The target is a lipocalin family protein from Bacteroidaceae, shown here as a sequence that may be only one domain of it. The site considered poses a mixed chemical problem. Tyrosines cover much of it, offering broad aromatic faces and polar hydroxyls, while aspartates and glutamates scattered among them give it a strongly negative character. A binder therefore has to satisfy greasy and charged surface at the same time, often with neighboring side chains. The binder is a nanobody, a single antibody domain that reaches its target mainly through three loops, CDR1, CDR2 and CDR3. No laboratory measurements enter this account: the structures and the binding effects alike are computational predictions.

Target sequence: MLVCLLALSAGFVSCSDDEEGFDTRLLIGRWELVSYEGYYYTPDGERIPYEEPVYGEYAEFFEDGTVYFDGDNGTWNASGNRLIVNGTEASGAFTVASLTSTELILEVSGRDEYGEYFDRTIFHRVE

Starting binder sequence: DVQLQASGGGSVQAGGSLRLSCVASQNIFEYGLVGWYRQVPGSQRERVALIIGGRIRYAGSVEGRFTISRDNAKNSIYLQMNNLKPEDSAVYYCRAGGDDDYWGQGTQVTVSS

Modelled complex:
């Protein structure tokens, strides 16, 4: 029972593991944007998928908090498992769903006048 | 059978402006992923400006210079292109994507330095 957090031990708050940060040192470097995909839920509840393979676009993250993205310079910072980017076309607050030596996956969800949406951006590290 | 017809391309000097139009034979721009792409010979088509539901996304290289708009009453989308640069030269294609995927025939934009 996940309720064990309160009934058994207050120190057993493993639910906070979802908020652990990522290793920002792994973020540093150059990444190729390989796909952009997601879903859009209409007010009637219909799921509308979309996928855009992307070619020739790159992101580069620098230790000093700058990011270069497809001709634009901006800033980045991390807060928990979130990556915050400002000053570029890709500005936003993203969940870092995956960060390895070869793969970076950023996710965001929200709602607009057309319904709920979920976006996923997939990068591969450039050698 | 749905048809998309793009127009408004042409030649312009750097710093100039053009307005592209894309008219559909049916009302297909209201939902799904719609917008503009461009292609230089020998390269893949790249996104320029997209409307996904109530959200608009621009390629970084055109943000602040290009504006996409949609007029569902006219079955049309538009691309206002300001402060054009030689690297904007390409064939521009409109698209209406979803369960079915429709593309216009393209309109050439040439920007001279």
């Amino acid at each position: 029972m996940l309720v064990c957090l309160l009934a058994l031990s207050a120190g057993f708050v493993s639910c906070s593991d979802d908020e652990e940060g990522f290793d920002t040192r792994l973020l540093i470097g150059r990444w190729e944007l390989v796909s952009y995909e997601g879903y859009y839920y209409t007010p009637d509840g219909e799921r509308i998928p979309y996928e855009e393979p992307v070619y020739g676009e790159y992101a580069e993250f620098f230790e000093d908090g700058t990011v270069y993205f497809d001709g634009d310079n901006g800033t980045w910072n991390a807060s928990g498992n979130r990556l915050i980017v400002n000053g570029t076309e890709a500005s936003g607050a993203f969940t870092v769903a995956s960060l390895t030596s070869t793969e970076l996956i950023l996710e965001v969800s929200g709602r607009d006048e057309y319904g709920e949406y979920f976006d996923r951006t997939i990068f591969h590290r450039v050698e | 059978d749905v048809q998309l017809q793009a127009s408004g391309g042409g030649s312009v000097q750097a710093g100039g402006s053009l307005r592209l139009s894309c008219v559909a034979s049916q009302n297909i721009f209201e939902y799904g992923l719609v917008g503009w792409y461009r292609q230089v010979p020998g390269s893949q088509r790249e996104r320029v400006a997209l409307i996904i539901g109530g959200r608009i996304r621009y390629a970084g290289s055109v943000e602040g210079r290009f504006t996409i708009s949609r007029d569902n009453a006219k079955n049309s989308i538009y691309l206002q292109m300001n402060n054009l640069k030689p690297e904007d030269s390409a064939v521009y294609y409109c698209r209406a994507g979803g369960d079915d995927d429709y593309w216009g025939q393209g309109t050439q934009v040439t920007v001279s330095s």

Residues are numbered sequentially along each chain as shown, not by an antibody numbering scheme. In the starting model, the binder's Arg55 (CDR2) forms salt bridges with the target's Asp112 and Asp119, its Arg95 (CDR3) pairs with target Glu52, and its Arg47 (framework) pairs with target Glu57. Binder residues Tyr31 and Leu33, both in CDR1, lie against target Tyr114 and Tyr50 respectively. Each mutant below is compared with the template, meaning the best design so far.

The first mutant carries I52L, a replacement in CDR2. In the template, Ile52 rests against target Tyr50. In comparison to the template, the binder carrying I52L shows no real change in predicted affinity for the target. Leu52 keeps the contact with Tyr50 and adds one with target Tyr40, while a hydrogen bond from the binder's Arg70 to target Tyr114 disappears. The two side chains are similar in size and equally nonpolar, which probably explains the small effect. The template stays as it was, with Ile52.

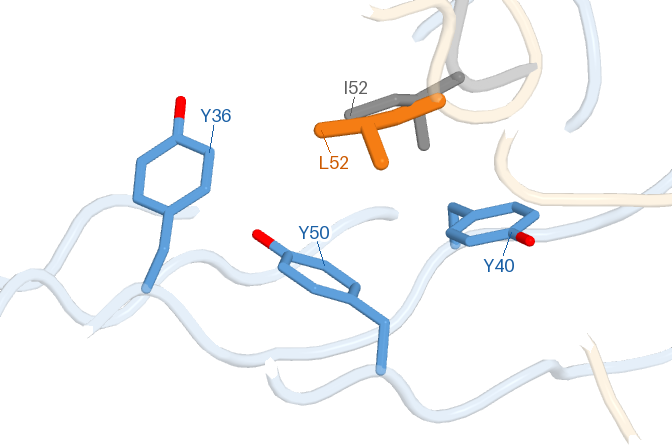
Close-up of I52L, with the old side chain in gray, the new one in orange and target residues Tyr36, Tyr40 and Tyr50 in blue. The close-ups each come from a single predicted structure, whose polar contacts are dashed; a bond that most other predictions lack is treated as absent in the text.

The next mutant carries G53N, also in CDR2. Gly53 has no side chain and only grazes target Tyr40, Asp112 and Tyr114. The predicted interaction between the target and the G53N variant benefits. Asn53 now lies against Tyr40 and Tyr114, and its side chain hydrogen-bonds to the backbone of target Tyr41. Nearby, the backbone of the binder's Glu30 gains a hydrogen bond to Tyr114, and binder Tyr31 reaches target Thr42. A small polar side chain probably helps by filling space and adding a hydrogen bond where glycine offers neither. G53N is kept, and the template now has Asn53.

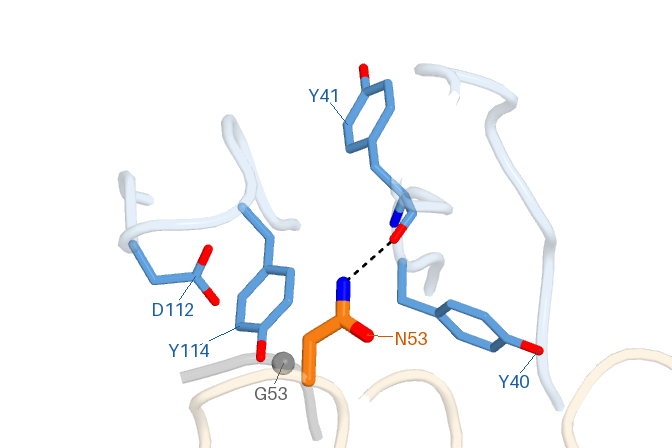
Close-up of G53N beside target residues Tyr40, Tyr41, Asp112 and Tyr114.

N53V tests a nonpolar side chain at the same position. Asn53 contacts target Tyr40 and Tyr114 and hydrogen-bonds to the backbone of Tyr41. Carrying N53V, the binder is predicted to bind far worse than the template. The modelled pose shifts: Val53 touches Tyr40 and Tyr117, and the hydrogen bond to Tyr41 is gone. The binder's Glu30 also comes close to target Glu113, a meeting of like charges. Valine cannot hydrogen-bond through its side chain, which is the likeliest reason for the loss, although the shifted pose blurs the comparison. The template keeps Asn53.

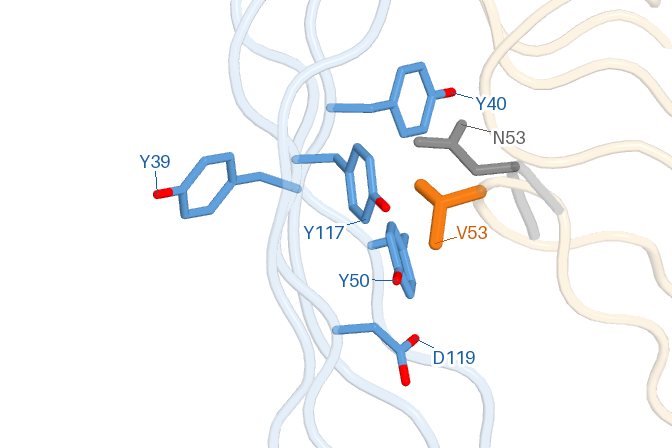
Close-up of N53V, with the old binder laid onto the new pose, beside target residues Tyr39, Tyr40, Tyr50, Tyr117 and Asp119.

The following mutant carries R55H in CDR2. Arg55 forms salt bridges with target Asp112 and Asp119 and lies along Tyr117. In the R55H variant, predicted recognition of the target is poorer. His55 retains the contact with Tyr117 but neither salt bridge, and the pose shifts, with binder residues Ile52 and Asn53 both losing contact with Tyr40. Histidine is shorter than arginine and carries a full positive charge much less often near neutral pH, so it is probably a weaker partner for two aspartates. The template keeps Arg55.

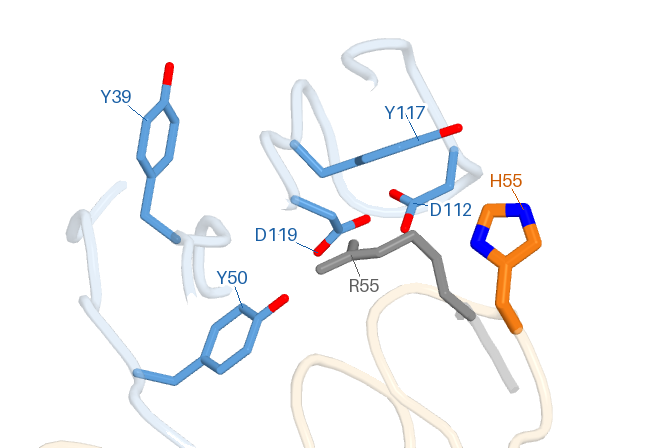
Close-up of R55H beside target residues Tyr39, Tyr50, Asp112, Tyr117 and Asp119.

Four replacements come together in the next mutant: Y31N and G32E in CDR1, G54S in CDR2 and R95S in CDR3. In the template, Tyr31 contacts target Thr42, Pro43 and Tyr114; Gly32 only brushes Tyr40; Gly54 sits lightly near Asp112 and Tyr114; and Arg95 forms a salt bridge with Glu52. The reading for Y31N, G32E, G54S and R95S together is a probable large loss in affinity. Asn31 no longer reaches Thr42, Glu32 adds almost nothing, and Ser95 has no lasting contact with the target. Ser54 does gain a hydrogen bond to target Glu113. Losing the positive charge of Arg95 next to Glu52 may contribute, but the combination cannot assign the loss to any one replacement. None of the four is kept.

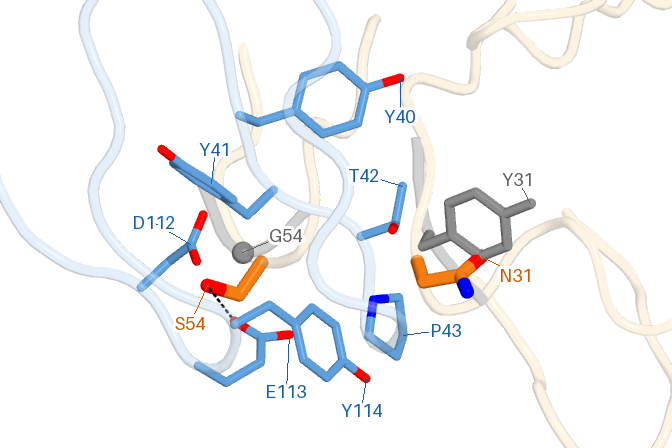
Close-up of Y31N and G54S beside target residues Tyr40, Tyr41, Thr42, Pro43, Asp112, Glu113 and Tyr114.

R55Y places an aromatic ring where Arg55 pairs with target Asp112 and Asp119 and lies along Tyr117. Introduced into the binder, R55Y gives a predicted affinity that is severely compromised. Tyr55 still lies against Tyr117, but both salt bridges are absent. The backbone of the binder's Gly97 gains a hydrogen bond to target Tyr40, which does not make up the difference. Aromatic contact alone probably cannot replace a positive charge facing two acids. The template still has Arg55.

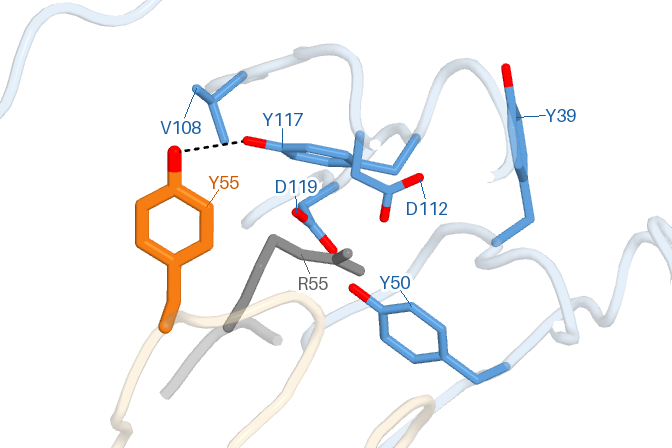
Close-up of R55Y beside target residues Tyr39, Tyr50, Val108, Asp112, Tyr117 and Asp119.

The next mutant combines Y31D and L33I in CDR1, R55Q in CDR2 and G98E in CDR3. Tyr31 contacts target Thr42, Pro43 and Tyr114; Leu33 lies against Tyr50 and Glu52; Arg55 pairs with Asp112 and Asp119 and touches Tyr117; Gly98 just reaches Tyr40. In comparison to the template, the binder carrying Y31D, L33I, R55Q and G98E shows a large predicted loss of affinity for the target. The modelled complex is too uncertain for new contacts to be read. Together the replacements add two negative charges and remove a positive one, a poor match for an acidic surface, but their separate effects remain unknown. The template is unchanged.

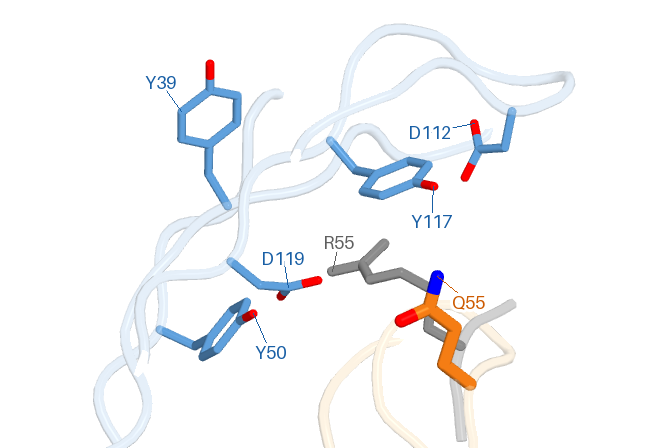
Close-up of R55Q beside target residues Tyr39, Tyr50, Asp112, Tyr117 and Asp119.

R55S shortens the side chain that, as arginine, pairs with target Asp112 and Asp119 and covers part of Tyr117. The predicted interaction between the target and the R55S variant suffers badly. Ser55 makes no steady contact with the target. Binder Asn53 also loses its hydrogen bond to the backbone of Tyr41, while Glu30 trades its backbone hydrogen bond to Tyr114 for one through its side chain. Serine is probably too small, and lacks the charge, to do what arginine does here. Arg55 stays in the template.

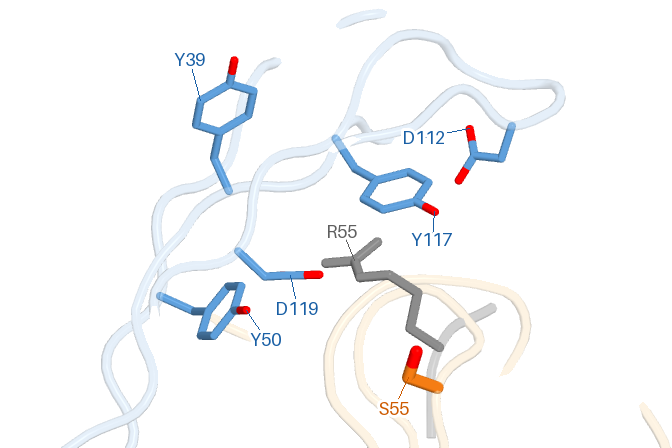
Close-up of R55S beside target residues Tyr39, Tyr50, Asp112, Tyr117 and Asp119.

L33Y changes a CDR1 residue that lies against target Tyr50 and Glu52. Carrying L33Y, the binder is predicted to bind worse than the template. Tyr33 keeps Tyr50 and gains Tyr40 but gives up Glu52. This exchange of contacts does not clearly explain the result; the larger ring may simply be harder to accommodate. The template keeps Leu33.

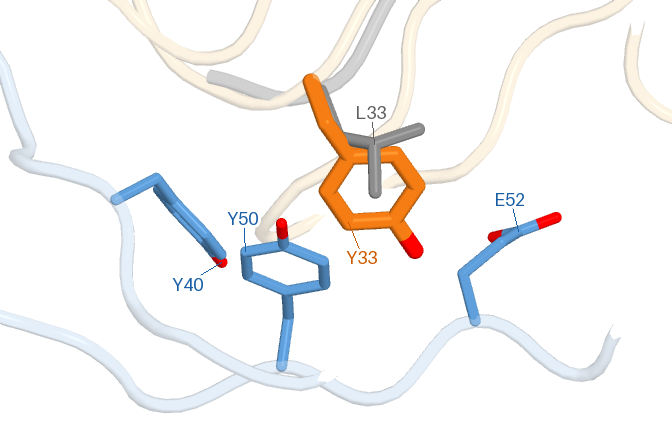
Close-up of L33Y beside target residues Tyr40, Tyr50 and Glu52.

R55D reverses the charge at position 55, where arginine forms salt bridges with target Asp112 and Asp119 and contacts Tyr117. In the R55D variant, predicted recognition of the target is far poorer. No dependable pose emerges, so the new contacts are unknown. Repulsion between Asp55 and the two target aspartates is a reasonable inference from charge alone. The template keeps Arg55.

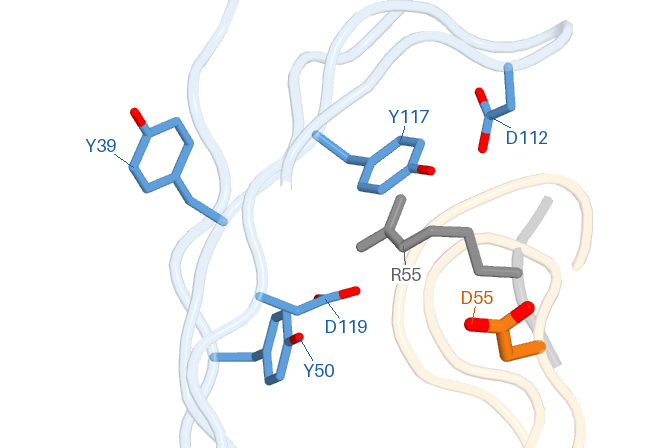
Close-up of R55D beside target residues Tyr39, Tyr50, Asp112, Tyr117 and Asp119.

Y31L exchanges an aromatic residue for an aliphatic one in CDR1, where Tyr31 contacts target Thr42, Pro43 and Tyr114. The reading for Y31L is a probable loss in affinity. Leu31 finds no steady partner on the target, and the backbone hydrogen bond from the binder's Glu30 to Tyr114 is lost as well. Leucine has neither the ring nor the hydroxyl of tyrosine, and probably covers this patch less well. Tyr31 remains in the template.

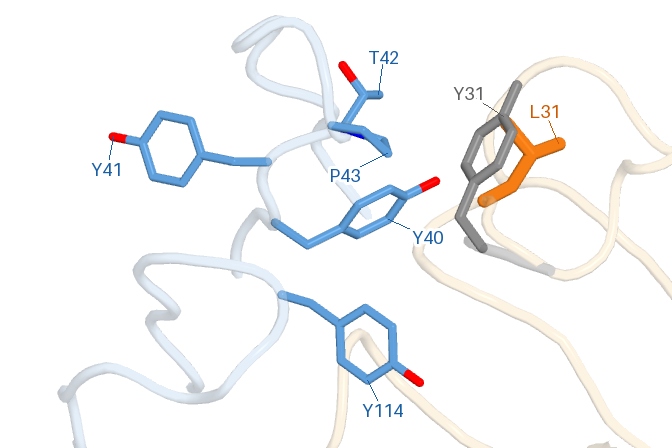
Close-up of Y31L beside target residues Tyr40, Tyr41, Thr42, Pro43 and Tyr114.

Another mutant brings four replacements at once: L33R in CDR1, I52L and G54D in CDR2, and G98Y in CDR3. Leu33 lies against target Tyr50 and Glu52, Ile52 against Tyr40 and Tyr50, and the two glycines make only light contact, Gly54 near Asp112 and Tyr114 and Gly98 near Tyr40. Introduced into the binder together, L33R, I52L, G54D and G98Y give a predicted affinity that is improved. Arg33 forms a salt bridge with Glu52, its side chain hydrogen-bonds to the backbone of Glu51, and its own backbone hydrogen-bonds to Tyr40. Tyr98 lies against Thr42 and Ile48, while Leu52 keeps the contacts of Ile52. Asp54 sits near Asp112, an apparently unfavorable pairing of like charges. Binder Asn53 additionally hydrogen-bonds to Asp112. The new charge pair and aromatic contact plausibly help, but the gain belongs to the set and cannot be divided. All four replacements enter the template.

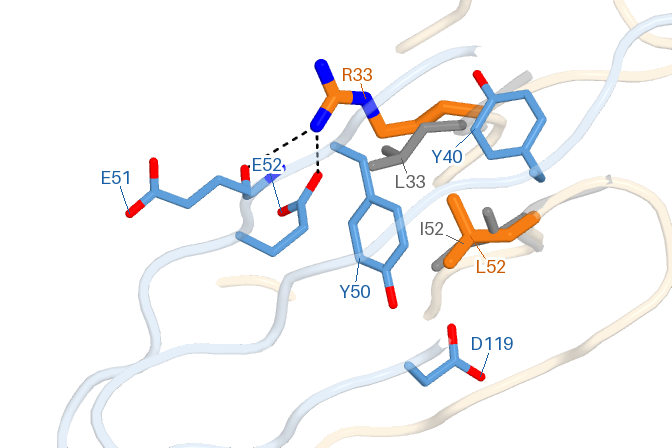
Close-up of L33R and I52L beside target residues Tyr40, Tyr50, Glu51, Glu52 and Asp119.

N53G returns position 53 to glycine in this new setting. Asn53 now contacts target Tyr40, Asp112 and Tyr114, with hydrogen bonds to Asp112 and to the backbone of Tyr41. In comparison to the template, the binder carrying N53G shows a large predicted loss of affinity for the target. Gly53 merely skims Tyr40 and Asp112. The loss most likely reflects the missing side chain and its hydrogen bonds. The template keeps Asn53.

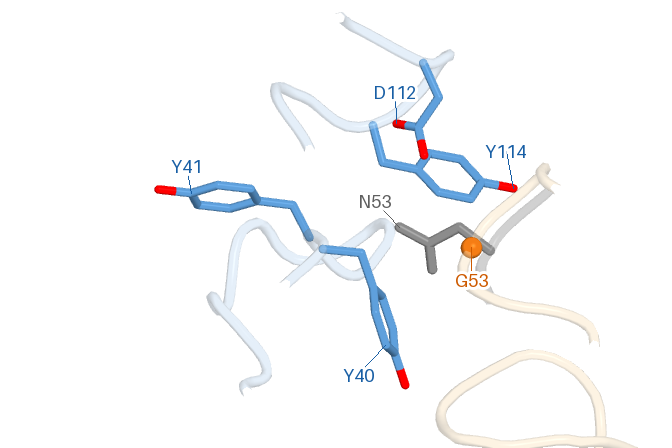
Close-up of N53G beside target residues Tyr40, Tyr41, Asp112 and Tyr114.

R95N alters a CDR3 residue whose salt bridge with target Glu52 is its main contact. The predicted interaction between the target and the R95N variant suffers greatly. Asn95 has no stable contact with the target. Binder Arg33 loses its hydrogen bond to the backbone of Glu51, and Arg47 loses its contacts with Tyr36, although Asp54 gains a hydrogen bond to the backbone of Glu113. Asparagine is polar but uncharged, so it probably cannot stand in for arginine opposite a glutamate. Arg95 is retained.

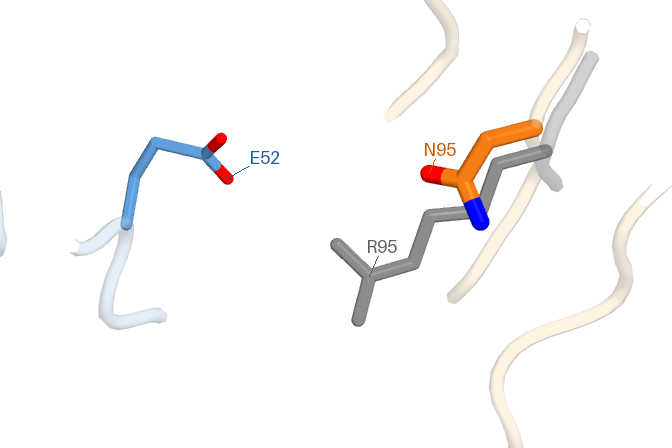
Close-up of R95N beside target residue Glu52.

N53P puts a rigid, nonpolar residue in place of Asn53, which contacts target Tyr40, Asp112 and Tyr114 and hydrogen-bonds to Asp112 and to the backbone of Tyr41. Carrying N53P, the binder is predicted to bind far worse than the template. The model gives no trustworthy placement, so no new contacts can be described. Proline's side chain cannot form the hydrogen bonds that asparagine makes, which is probably part of the cost. The template still has Asn53.

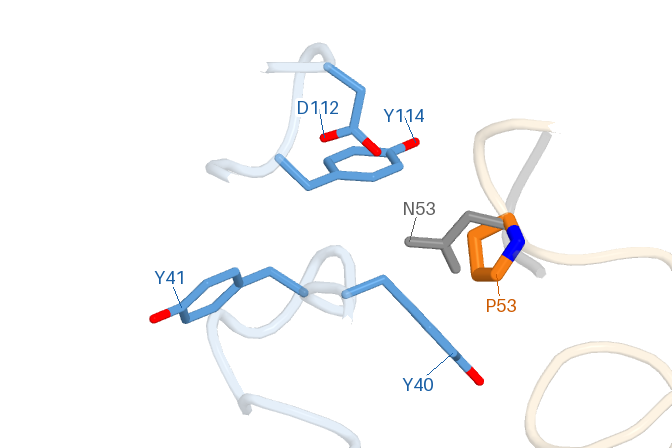
Close-up of N53P beside target residues Tyr40, Tyr41, Asp112 and Tyr114.

R55Y is then tried again, this time in the template that carries Arg33, Leu52, Asp54 and Tyr98. Arg55 still pairs with target Asp112 and Asp119 and lies along Tyr117. In this R55Y variant, predicted recognition of the target is much poorer. The modelled pose is not reliable enough to show what Tyr55 touches. As before, the missing positive charge is the likeliest cause. Arg55 stays.

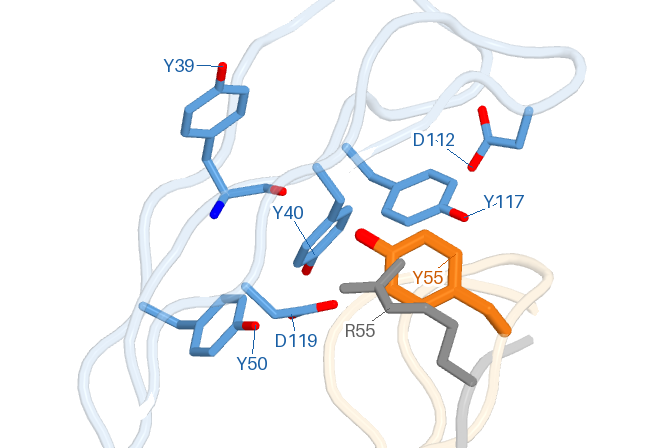
Close-up of R55Y in the updated template, beside target residues Tyr39, Tyr40, Tyr50, Asp112, Tyr117 and Asp119.

Y31Q replaces the CDR1 tyrosine that contacts target Thr42, Pro43 and Tyr114 with a polar, non-aromatic residue. The reading for Y31Q is a probable loss in affinity. Gln31 still touches Pro43 and Tyr114 but not Thr42. Elsewhere, binder Arg57 gains a salt bridge with Asp119, while Arg47 loses a hydrogen bond to Tyr36. Glutamine lacks the aromatic ring, which probably matters on this largely tyrosine and proline surface. The template keeps Tyr31.

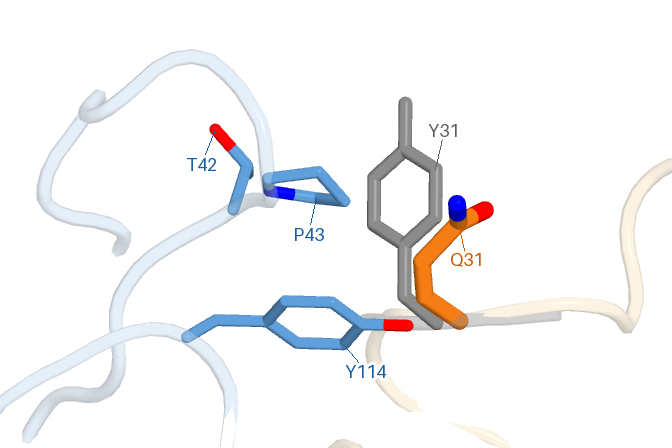
Close-up of Y31Q beside target residues Thr42, Pro43 and Tyr114.

L50I is a subtle change of shape in CDR2, where Leu50 lies against target Glu52. Introduced into the binder, L50I gives a predicted affinity that is improved. Ile50 makes the same contact with Glu52. Around it, binder Arg33 now also lies against Tyr40, Tyr37 reaches Pro53 and Ser43 reaches Tyr55, but Arg47 and Arg57 lose hydrogen bonds to Tyr36. These mixed changes do not clearly explain the gain; a small adjustment in how the loop sits is possible. L50I is kept, and the template now has Ile50.

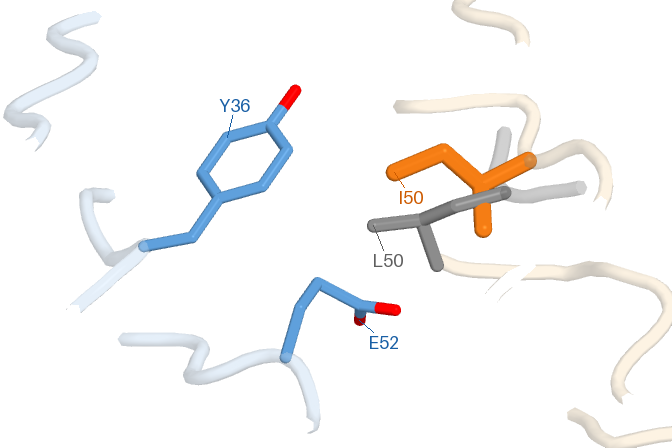
Close-up of L50I beside target residues Tyr36 and Glu52.

R55Y is examined once more, now alongside Ile50. In this template Arg55 lies along target Tyr117 and forms a salt bridge with Asp119. In comparison to the template, the binder carrying R55Y shows a large predicted loss of affinity for the target. Again the pose is too uncertain to give contacts for Tyr55. The result fits the earlier inference that tyrosine cannot supply the charge this acidic spot favors. The template is unchanged.

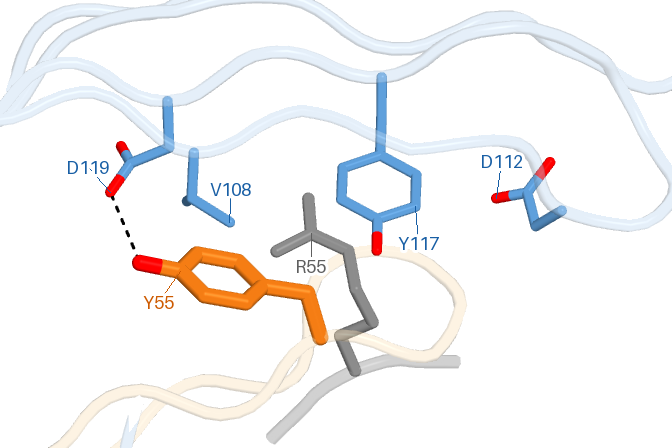
Close-up of R55Y in the template with Ile50, beside target residues Val108, Asp112, Tyr117 and Asp119.

The best design overall is therefore the template with L33R, L50I, I52L, G53N, G54D and G98Y. It is predicted to bind far better than the starting binder, and its modelled interface is confident.

Final binder sequence: DVQLQASGGGSVQAGGSLRLSCVASQNIFEYGRVGWYRQVPGSQRERVAIILNDRIRYAGSVEGRFTISRDNAKNSIYLQMNNLKPEDSAVYYCRAGYDDDYWGQGTQVTVSS

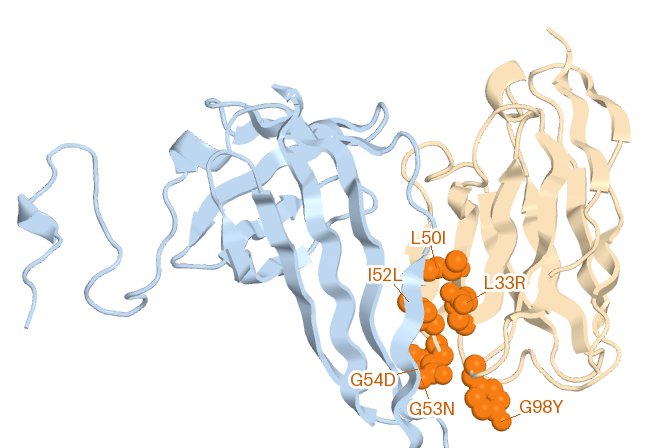
The whole final complex, with the target in pale blue, the binder in pale orange and the side chains that differ from the start as orange spheres.

For this target, the predictions favor a binder that meets the acidic residues with arginine and the tyrosines with well-placed aromatic or small polar side chains. Position 55 gives the most consistent evidence. Arginine there faces Asp119, and in most models Asp112 too, while lying along Tyr117; histidine is predicted to be worse, and serine, aspartate and tyrosine far worse, with tyrosine failing in three templates. Arginine at position 95, opposite Glu52, is also favored, since asparagine alone brings a large predicted loss.

Position 53 wants asparagine, which is small enough to sit among Tyr40, Asp112 and Tyr114 and polar enough to hydrogen-bond to the backbone of Tyr41. Glycine, valine and proline all fare worse there. Position 31 favors tyrosine against Thr42, Pro43 and Tyr114, as neither leucine nor glutamine is predicted to match it.

Other lessons are less certain. Arg33 near Glu51 and Glu52, and Tyr98 against Tyr40, Thr42 and Ile48, make sensible contacts, but they arrive together with I52L and G54D, so their individual worth is untested. Leucine at position 52 looks neutral by itself in the starting binder. Asp54 is tolerated within the successful set, yet it lies close to Asp112 and Glu113 and is no argument for adding acids. Isoleucine is favored over leucine at position 50 for reasons the contacts leave unclear. Above all, the predictions advise against giving up the arginines at positions 55 and 95, or trading Asn53 for a residue whose side chain cannot hydrogen-bond.